# Design review: an antibody Fv against bacterial aspartate dehydrogenase

The target, aspartate dehydrogenase: MFGKKTVQKASYDKENQIPILKCSICNGERVAGFKNIHTGKFEEVMFIKTERDLEEFKAKYGVETIGKEY

The starting Fv, numbered sequentially along each chain: VH: EVKLLESGPGLVAPSESLSITCTISGFSLTTYSVSWIRQPPGKGLEWLGVILSKGNTIFNSLFKSRLSITRDNSKSQVFLEMDSLQTDDTAMYYCAKSLAPRIIDYWGQGTSVTVSS VL: EIVMTQSPKFMSTSIGDRVNITCKATQNIEKFLTWYQQKPGQSPQALIFLSSIQFTGVPARFTGSGSGTDFTLTINNVKSEDLADYFCLQSKELPTTFGSGTKLEIK

A model of the two together, with the target as the first chain:
Amino acid sequence: MFGKKTVQKASYDKENQIPILKCSICNGERVAGFKNIHTGKFEEVMFIKTERDLEEFKAKYGVETIGKEY
Amino acid sequence: EVKLLESGPGLVAPSESLSITCTISGFSLTTYSVSWIRQPPGKGLEWLGVILSKGNTIFNSLFKSRLSITRDNSKSQVFLEMDSLQTDDTAMYYCAKSLAPRIIDYWGQGTSVTVSS
Amino acid sequence: EIVMTQSPKFMSTSIGDRVNITCKATQNIEKFLTWYQQKPGQSPQALIFLSSIQFTGVPARFTGSGSGTDFTLTINNVKSEDLADYFCLQSKELPTTFGSGTKLEIK
């Protein structure tokens, strides 16, 4: 059996985290990740260069709703 | 695409019971919680209760003695039952998905319930 | 339970204006406040959560601010499609409770 080329699904702590797209005003970079709703700590997961990248992030983590923050 | 659709009886006689079905798609009931909310005519919204992803329920104490919330995960359905309806239970009834604990991100279309003789 | 008091109850405004709508909580709810828009004949649509974070797809002219007990929804450059009821929801404690609502009308 050879190595796989499938996109693997992943999970996050849905009880304490929400998905956030952080948008940098300074350089236009976007980073998708998860924010702890109690501490405010942001865990960076994926740099987003295109809308396809954002859809990949959503599909990988089963995200339907994502917040936008600067 | 996340969707929620309520289906209820429309008209209920006083002292009878209400049953409403919420059919969901685009998410799993084992991953996200579903709340029930109602809005009486010309009044504010009232949170009735929630069924959590693990299947346990929490009710607003004002309604706790009359409410039951259950689900069928295989059919993607959540059920609201309310006993002993009176005319002031007339309202639009909604089911809604949570993004995080009690943060509601998607609402159903709502179903109108009128309690009248 | 935590009571949410919303003001104004009614506001009439012109296209292009800036509108501020406030919710005040009877207890510290930190940032656990969500704003909704409900257009006539429609179900509520989520705008802002955790006081200031936009849901994806919400126009940039909708912003939120505040923490603790005082929260503001700001609508910049009001458009005709913004005619709706607006309300907040606190999610700090059960039972989760809603603001009394603000009806926004366009002159």

Every structure and every effect on binding described here was predicted by a model, and none was measured.

## Candidate 1

The first candidate combined VH p.Gly26Arg in CDR-H1 with VL p.Phe32Val in CDR-L1 and VL p.Ile53Val in CDR-L2. The starting design had no reliable placement on the target, so the old residues had no assignable contacts. The candidate came out behind in the prediction, and the start remained the working design. Shrinking two hydrophobic side chains may have removed useful surface, but no settled pose emerged to support that reading.

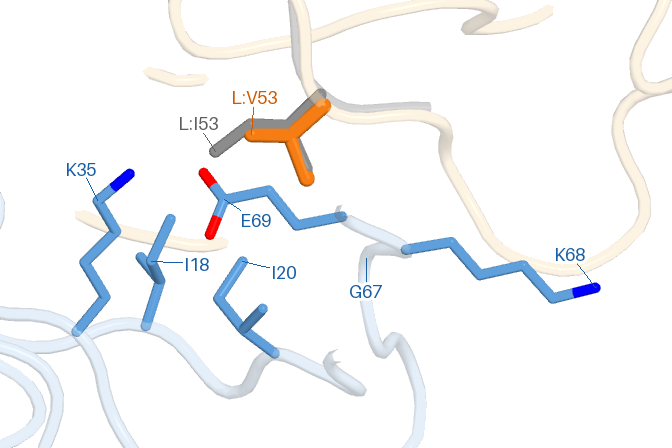
VL p.Ile53Val is shown with the old side chain in gray, the new one in orange and target residues, including Ile20, Lys35 and Glu69, in blue. Dashes in these pictures mark polar contacts in a single prediction; the description keeps to bonds found in a majority of the models.

## Candidate 2

VH p.Tyr32Phe removed the hydroxyl from a CDR-H1 ring whose partners were unknown. By the model, binding was about as likely as before, and the swap was dropped. The pose stayed uncertain, so this said little about the hydroxyl's value in a formed interface.

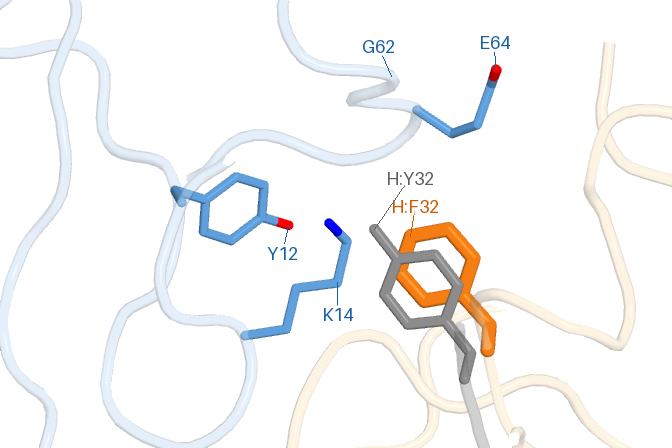
VH p.Tyr32Phe is shown with target Tyr12, Lys14, Gly62 and Glu64.

## Candidate 3

VL p.Leu50Glu put a carboxylate in place of a CDR-L2 leucine with no established contacts. The model made this candidate less likely to bind, and leucine stayed. The Fv still could not be placed, although a charge would plausibly be costly if this position needed to be buried.

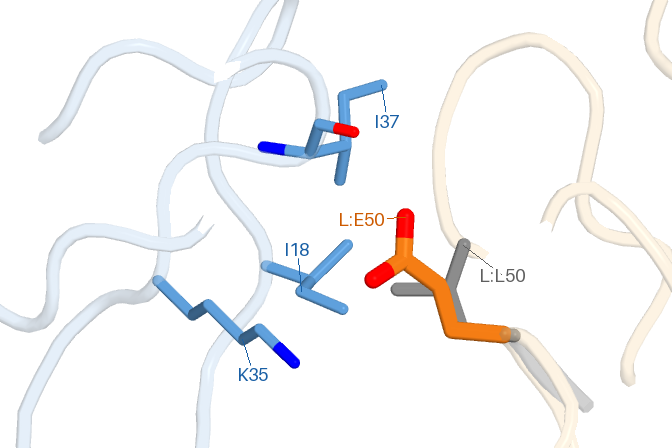
VL p.Leu50Glu is shown with target Ile18, Lys35 and Ile37.

## Candidate 4

VL p.Glu30Lys reversed a charge in CDR-L1, where the glutamate had no known partner. The candidate came out level in the prediction and was set aside. Neither charge produced a dependable pose.

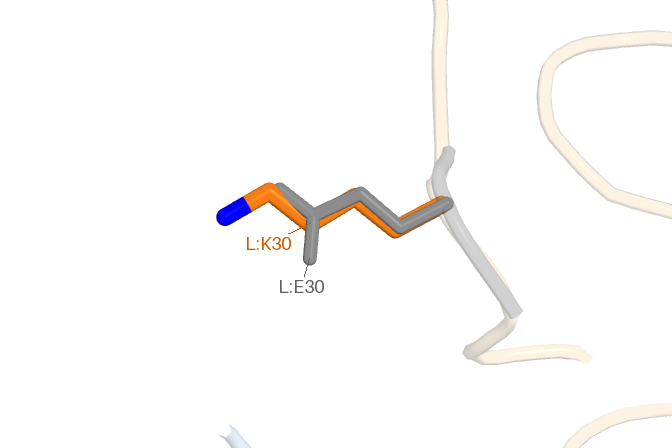
VL p.Glu30Lys is shown with no target residue near enough to draw.

## Candidate 5

VL p.Gln54Leu replaced a polar CDR-L2 amide, its contacts likewise undefined, with a hydrophobic branch. Predicted binding hardly moved, and glutamine was kept. The added hydrophobicity did not settle the Fv on the target.

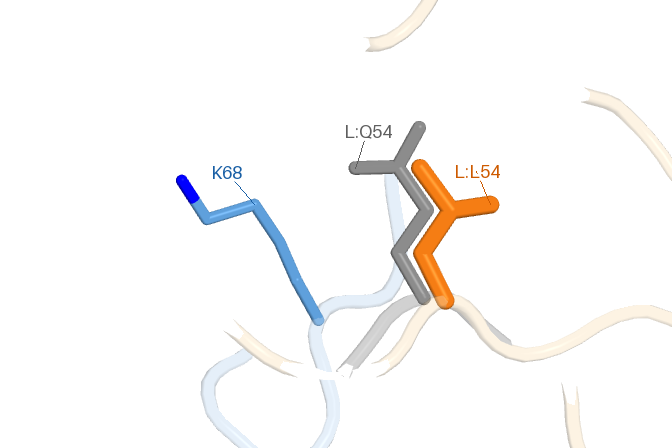
VL p.Gln54Leu is shown beside target Lys68.

## Candidate 6

VH p.Gly26Pro and VH p.Tyr32Gly altered CDR-H1, while VL p.Phe49Leu removed a framework ring. None of the old residues had assignable contacts. The set finished even with the working design in the prediction and was not adopted. A pose did emerge, in which VH Pro26 grazed target Glu64 while VH Gly32 and VL Leu49 made no lasting contact. The new residues apparently offered little to hold the target.

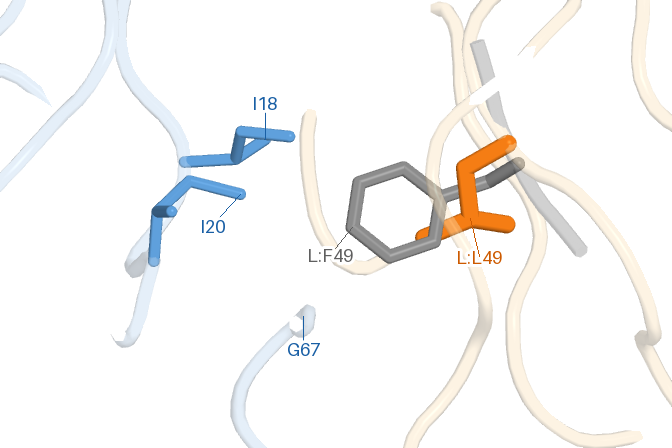
VL p.Phe49Leu is shown with target Ile18, Ile20 and Gly67.

## Candidate 7

This candidate changed each heavy-chain CDR, through VH p.Gly26Lys, VH p.Leu52Ser and VH p.Pro101Ile, and added VL p.Phe55Asn in CDR-L2. The old contacts were again undefined. It came out ahead in the prediction and became the working design.

VH Ile101 packed against target Glu15, and their backbones formed a hydrogen bond. VH Lys26 brushed target Glu64, VL Asn55 lightly touched target Thr65, Ile66 and Gly67, and VH Ser52 had no consistent partner. Proline lacks an amide hydrogen and restricts the backbone, so its removal may have let CDR-H3 pair with the target. The swaps came together, however, and none could take sole credit.

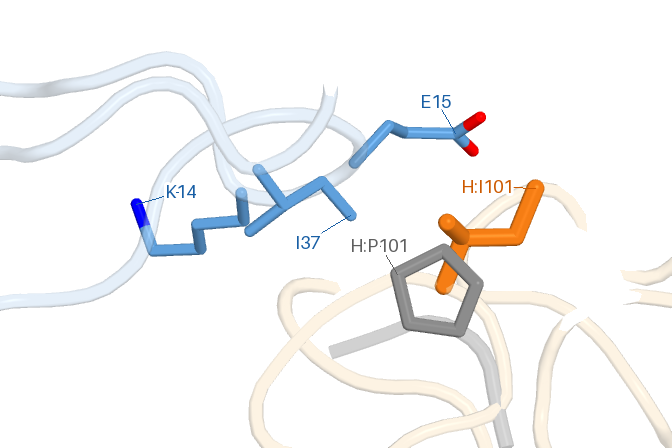
VH p.Pro101Ile is shown with target Lys14, Glu15 and Ile37.

## Candidate 8

VH p.Tyr32Trp enlarged a CDR-H1 residue that now lay against target Lys14 and hydrogen-bonded to target Tyr12 and the backbone of target Gly62. By the model, the result was far less likely to bind, and tyrosine stayed. The defined pose was lost. Tryptophan is bulkier and lacks the hydroxyl, so it probably could not reproduce that fit. Phenylalanine and glycine may have been tolerated earlier because there was no settled interface to lose.

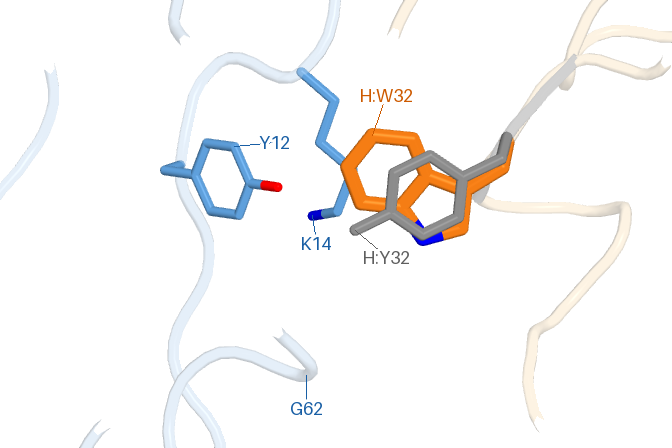
VH p.Tyr32Trp is laid onto the earlier design's pose, with target Tyr12, Lys14 and Gly62.

## Candidate 9

VH p.Thr31Asp introduced a negative charge where the CDR-H1 threonine rested against target Lys14. This candidate came out far ahead in the prediction and became the working design. The aspartate kept the same partner, while VH Ile103 lost its packing with target Ile37. Attraction between the carboxylate and the positively charged lysine was the likely benefit, although no salt bridge was identified.

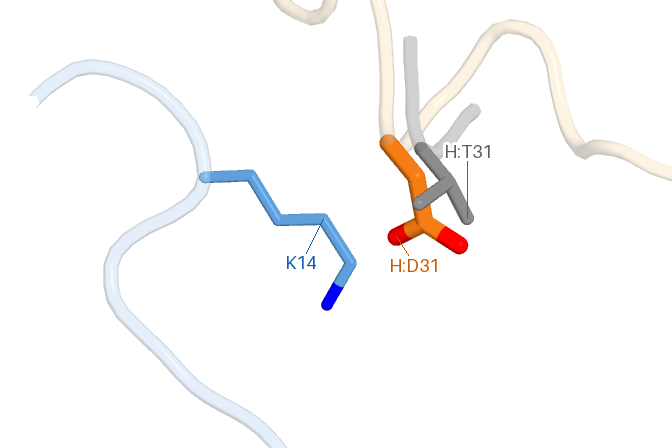
VH p.Thr31Asp is shown beside target Lys14.

## Candidate 10

VH p.Thr57Lys placed a long, positive side chain at a CDR-H2 position with no regular target contact. The prediction was essentially unchanged, and threonine was retained. The lysine found no partner either, which suggested a position outside the interface.

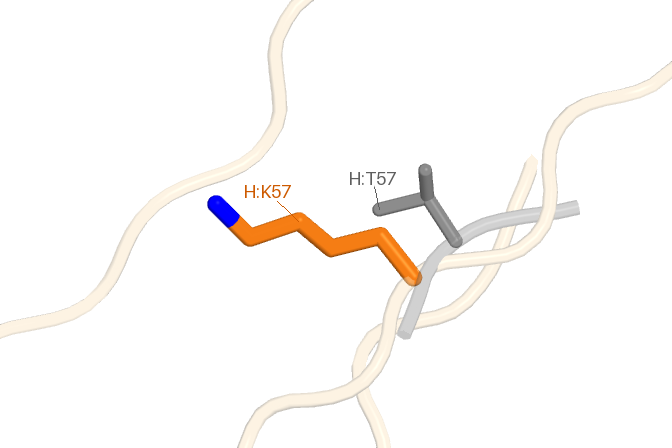
VH p.Thr57Lys is shown with no target residue within drawing range.

## Candidate 11

VH p.Thr57Lys returned alongside VH p.Ser33Ala in CDR-H1 and VL p.Gln54Leu. Of the old residues, only VL Gln54 engaged the target, through a main-chain hydrogen bond with target Lys68. The combination fell far behind in the prediction and was discarded.

VL Leu54 preserved that bond, and neither VH residue gained a contact, so the contacts did not explain the loss. The serine swap was never tested alone, and the glutamine swap had been neutral only before a pose formed. Either, or the combination, could have been responsible.

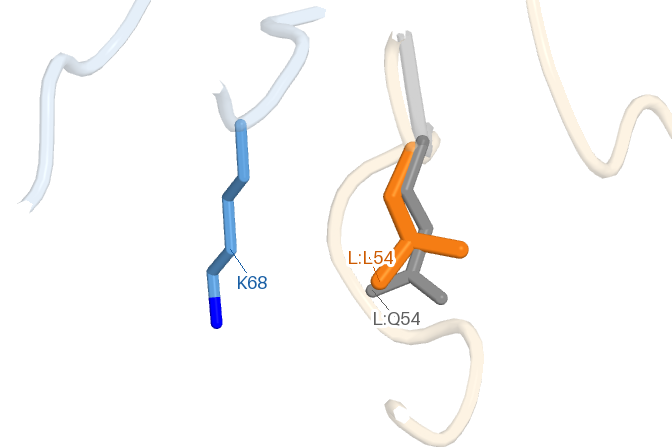
VL p.Gln54Leu is shown with target Lys68.

## Candidate 12

VH p.Arg102Thr shortened and neutralized a CDR-H3 residue that had no persistent contact with the target. The model rated the candidate much less likely to bind, so arginine stayed. Threonine also made no contact, but neighboring VH Ile101 lost its backbone bond to target Glu15. New packing between VL Thr56 and target Ile66 did not compensate. The arginine may have helped hold CDR-H3 in the shape needed for that bond.

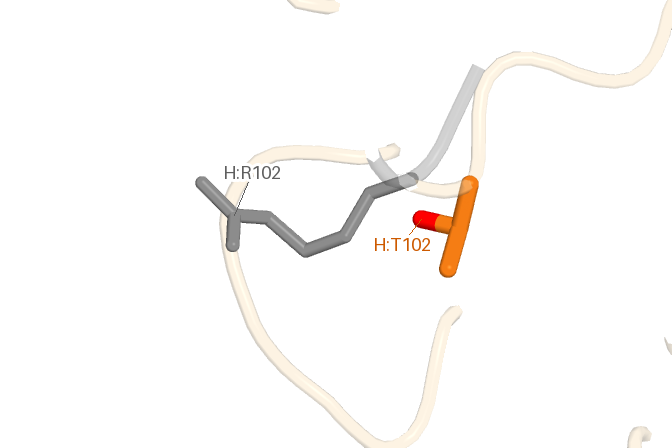
VH p.Arg102Thr is shown with no target residue close enough to appear.

## Candidate 13

VH p.Tyr32Ser, VH p.Leu99Ile, VH p.Ile101Val and VL p.Ile53Val were made together. VH Tyr32 had engaged target Tyr12 and Lys14, while in CDR-H3, VH Leu99 had packed against target Ile18 and Thr65, and VH Ile101 had paired with target Glu15. VL Ile53 had covered target Ile20, Lys35, Gly67 and Glu69.

The candidate came out far behind in the prediction and was dropped. No reliable pose remained. Trimming or reshaping so many contacting side chains probably loosened the fit, though their individual costs could not be separated.

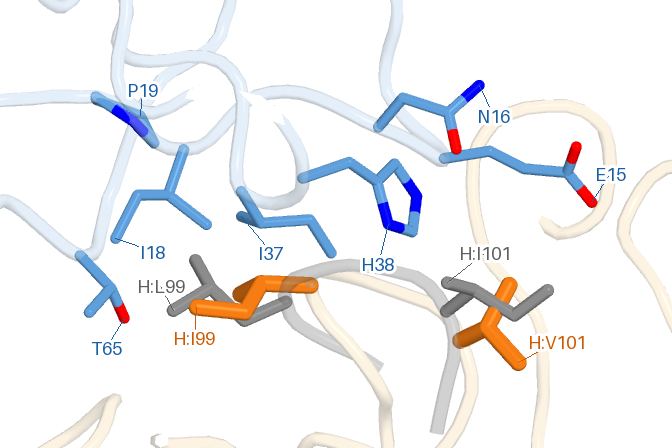
VH p.Leu99Ile and VH p.Ile101Val are laid onto the earlier design's pose, with target residues including Glu15, Ile18, Ile37 and Thr65.

## Candidate 14

VL p.Glu30Lys, VL p.Ser51Ala and VL p.Leu94Tyr changed one residue in each light-chain CDR, none in sustained contact with the target. By the model, this candidate was more likely to bind, and it became the working design. The new residues made no direct contacts either, but VH Ile103 regained its packing against target Ile37. An indirect adjustment of the loops was plausible, with no single swap shown to cause it.

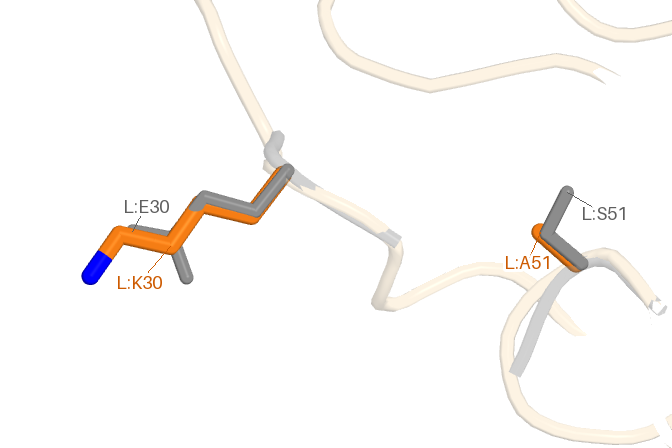
VL p.Glu30Lys and VL p.Ser51Ala are shown with no target residue near enough to draw.

## Candidate 15

This candidate joined VH p.Tyr32Gln, VH p.Ala100Gly, VH p.Tyr106Thr and VL p.Leu50Phe. VH Tyr32 had contacted target Tyr12 and Lys14, and VL Leu50 had nestled against target Ile18 and Ile37. In CDR-H3, VH Ala100 had skimmed target Lys14, Glu15, Gln17, Ile18 and Ile37, and VH Tyr106 had brushed target Glu64 and Thr65.

Binding became far less likely, by the model, and the set was rejected. The Fv no longer had a clear placement. A lost tyrosine hydrogen bond, a looser CDR-H3 or crowding by the phenylalanine could each have contributed.

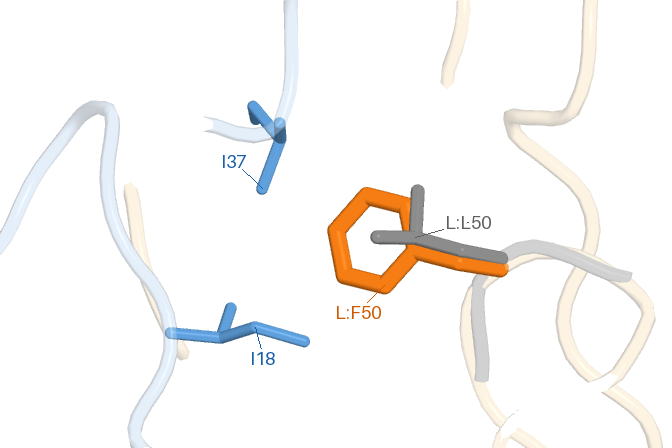
VL p.Leu50Phe is laid onto the earlier design's pose, with target Ile18 and Ile37.

## Candidate 16

VL p.Phe32Tyr added a hydroxyl to the CDR-L1 ring that leaned on target Ile37 and His38. The two designs came out about even in the prediction, and phenylalanine stayed. Tyrosine replaced that packing with a hydrogen bond to the backbone of target Ile37, apparently an exchange of similar value.

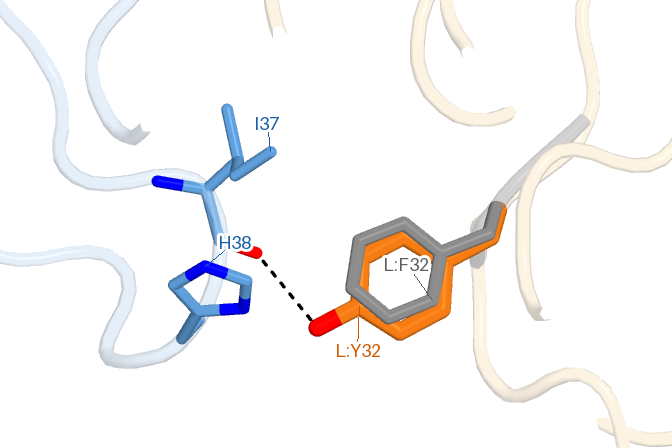
VL p.Phe32Tyr is shown with target Ile37 and His38.

## Candidate 17

VH p.Lys26Tyr and VH p.Tyr106Gln accompanied VL p.Thr56Lys in CDR-L2. Both old VH residues had grazed target Glu64, with VH Tyr106 also reaching target Thr65. VL Thr56 had packed against target Ile66 and hydrogen-bonded to its backbone through both main chain and side chain.

The candidate landed far behind in the prediction and was not kept. Its pose was unresolved. Lysine could not have copied threonine's short hydroxyl contact, which made that swap a reasonable suspect, although it was never isolated.

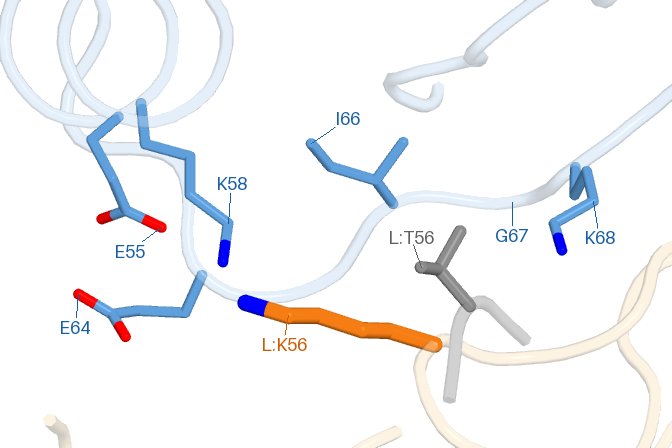
VL p.Thr56Lys is laid onto the earlier design's pose, with target residues including Glu64, Ile66 and Lys68.

## Candidate 18

VH p.Ile101Ala, VL p.Lys30Gly and, in CDR-L3, VL p.Ser91Gly all removed side-chain bulk. Only VH Ile101 had held a steady contact, with target Glu15. The candidate was about as likely to bind as the working design, by the model, and was not adopted. Alanine kept both the backbone bond and the packing, while the glycines had no partners. This suggested that the backbone at VH 101 mattered more than side-chain size.

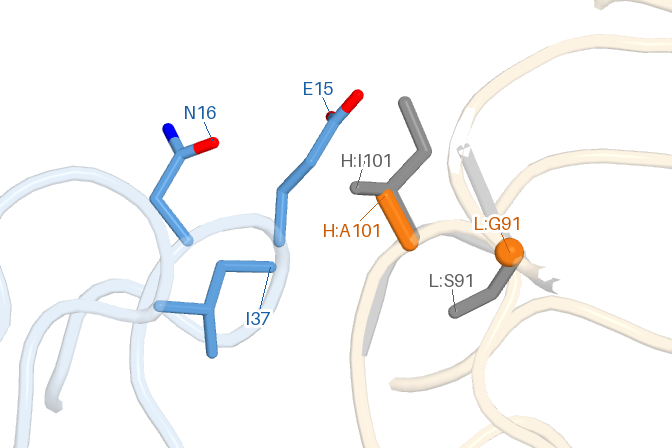
VH p.Ile101Ala and VL p.Ser91Gly are shown with target Glu15, Asn16 and Ile37.

## The final design

Candidate 14 was the best overall, with a confidently modelled interface, and it came out far ahead of the start in the prediction. It carried VH p.Gly26Lys, p.Thr31Asp, p.Leu52Ser and p.Pro101Ile, together with VL p.Glu30Lys, p.Ser51Ala, p.Phe55Asn and p.Leu94Tyr.

Its sequence: VH: EVKLLESGPGLVAPSESLSITCTISKFSLTDYSVSWIRQPPGKGLEWLGVISSKGNTIFNSLFKSRLSITRDNSKSQVFLEMDSLQTDDTAMYYCAKSLAIRIIDYWGQGTSVTVSS VL: EIVMTQSPKFMSTSIGDRVNITCKATQNIKKFLTWYQQKPGQSPQALIFLASIQNTGVPARFTGSGSGTDFTLTINNVKSEDLADYFCLQSKEYPTTFGSGTKLEIK

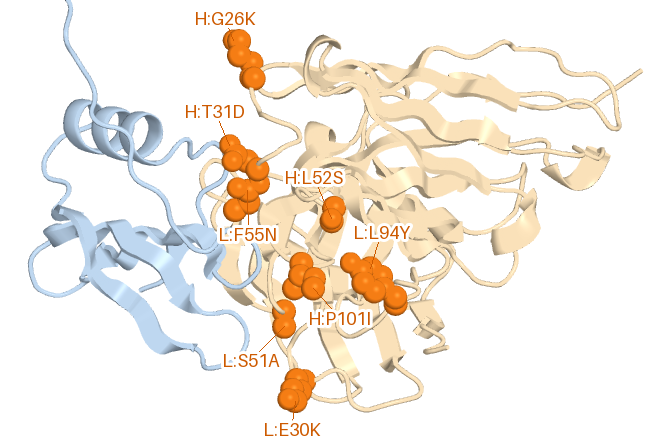
The final complex is shown with the target in pale blue, the binder in pale orange and the side chains that differ from the start as orange spheres.

## What this target wanted from a binder

Near target Tyr12 and Lys14, the predictions favored aspartate at VH 31 and tyrosine at VH 32, each supported by a single swap. At VH 101 they favored a backbone able to pair with target Glu15, which isoleucine and alanine both provided. Arginine at VH 102 was worth keeping despite its lack of direct contact.

Target Ile18, Ile20 and Ile37 were met by hydrophobic side chains from VH Leu99, VH Ile103, VL Leu50, VL Ile53 and VL Phe32, where tyrosine served about equally well. VL Gln54 and VL Thr56 bonded to the backbone of target Lys68 and Ile66, respectively. VH Asp105 and VL Phe49 met target Thr65, and VH Val2 met target Glu64, though none of those three was tested alone.

The predictions argued against tryptophan at VH 32, threonine at VH 102 and, in the starting design, glutamate at VL 50. They also disfavored changing several contacting residues at once, which repeatedly erased the modelled pose.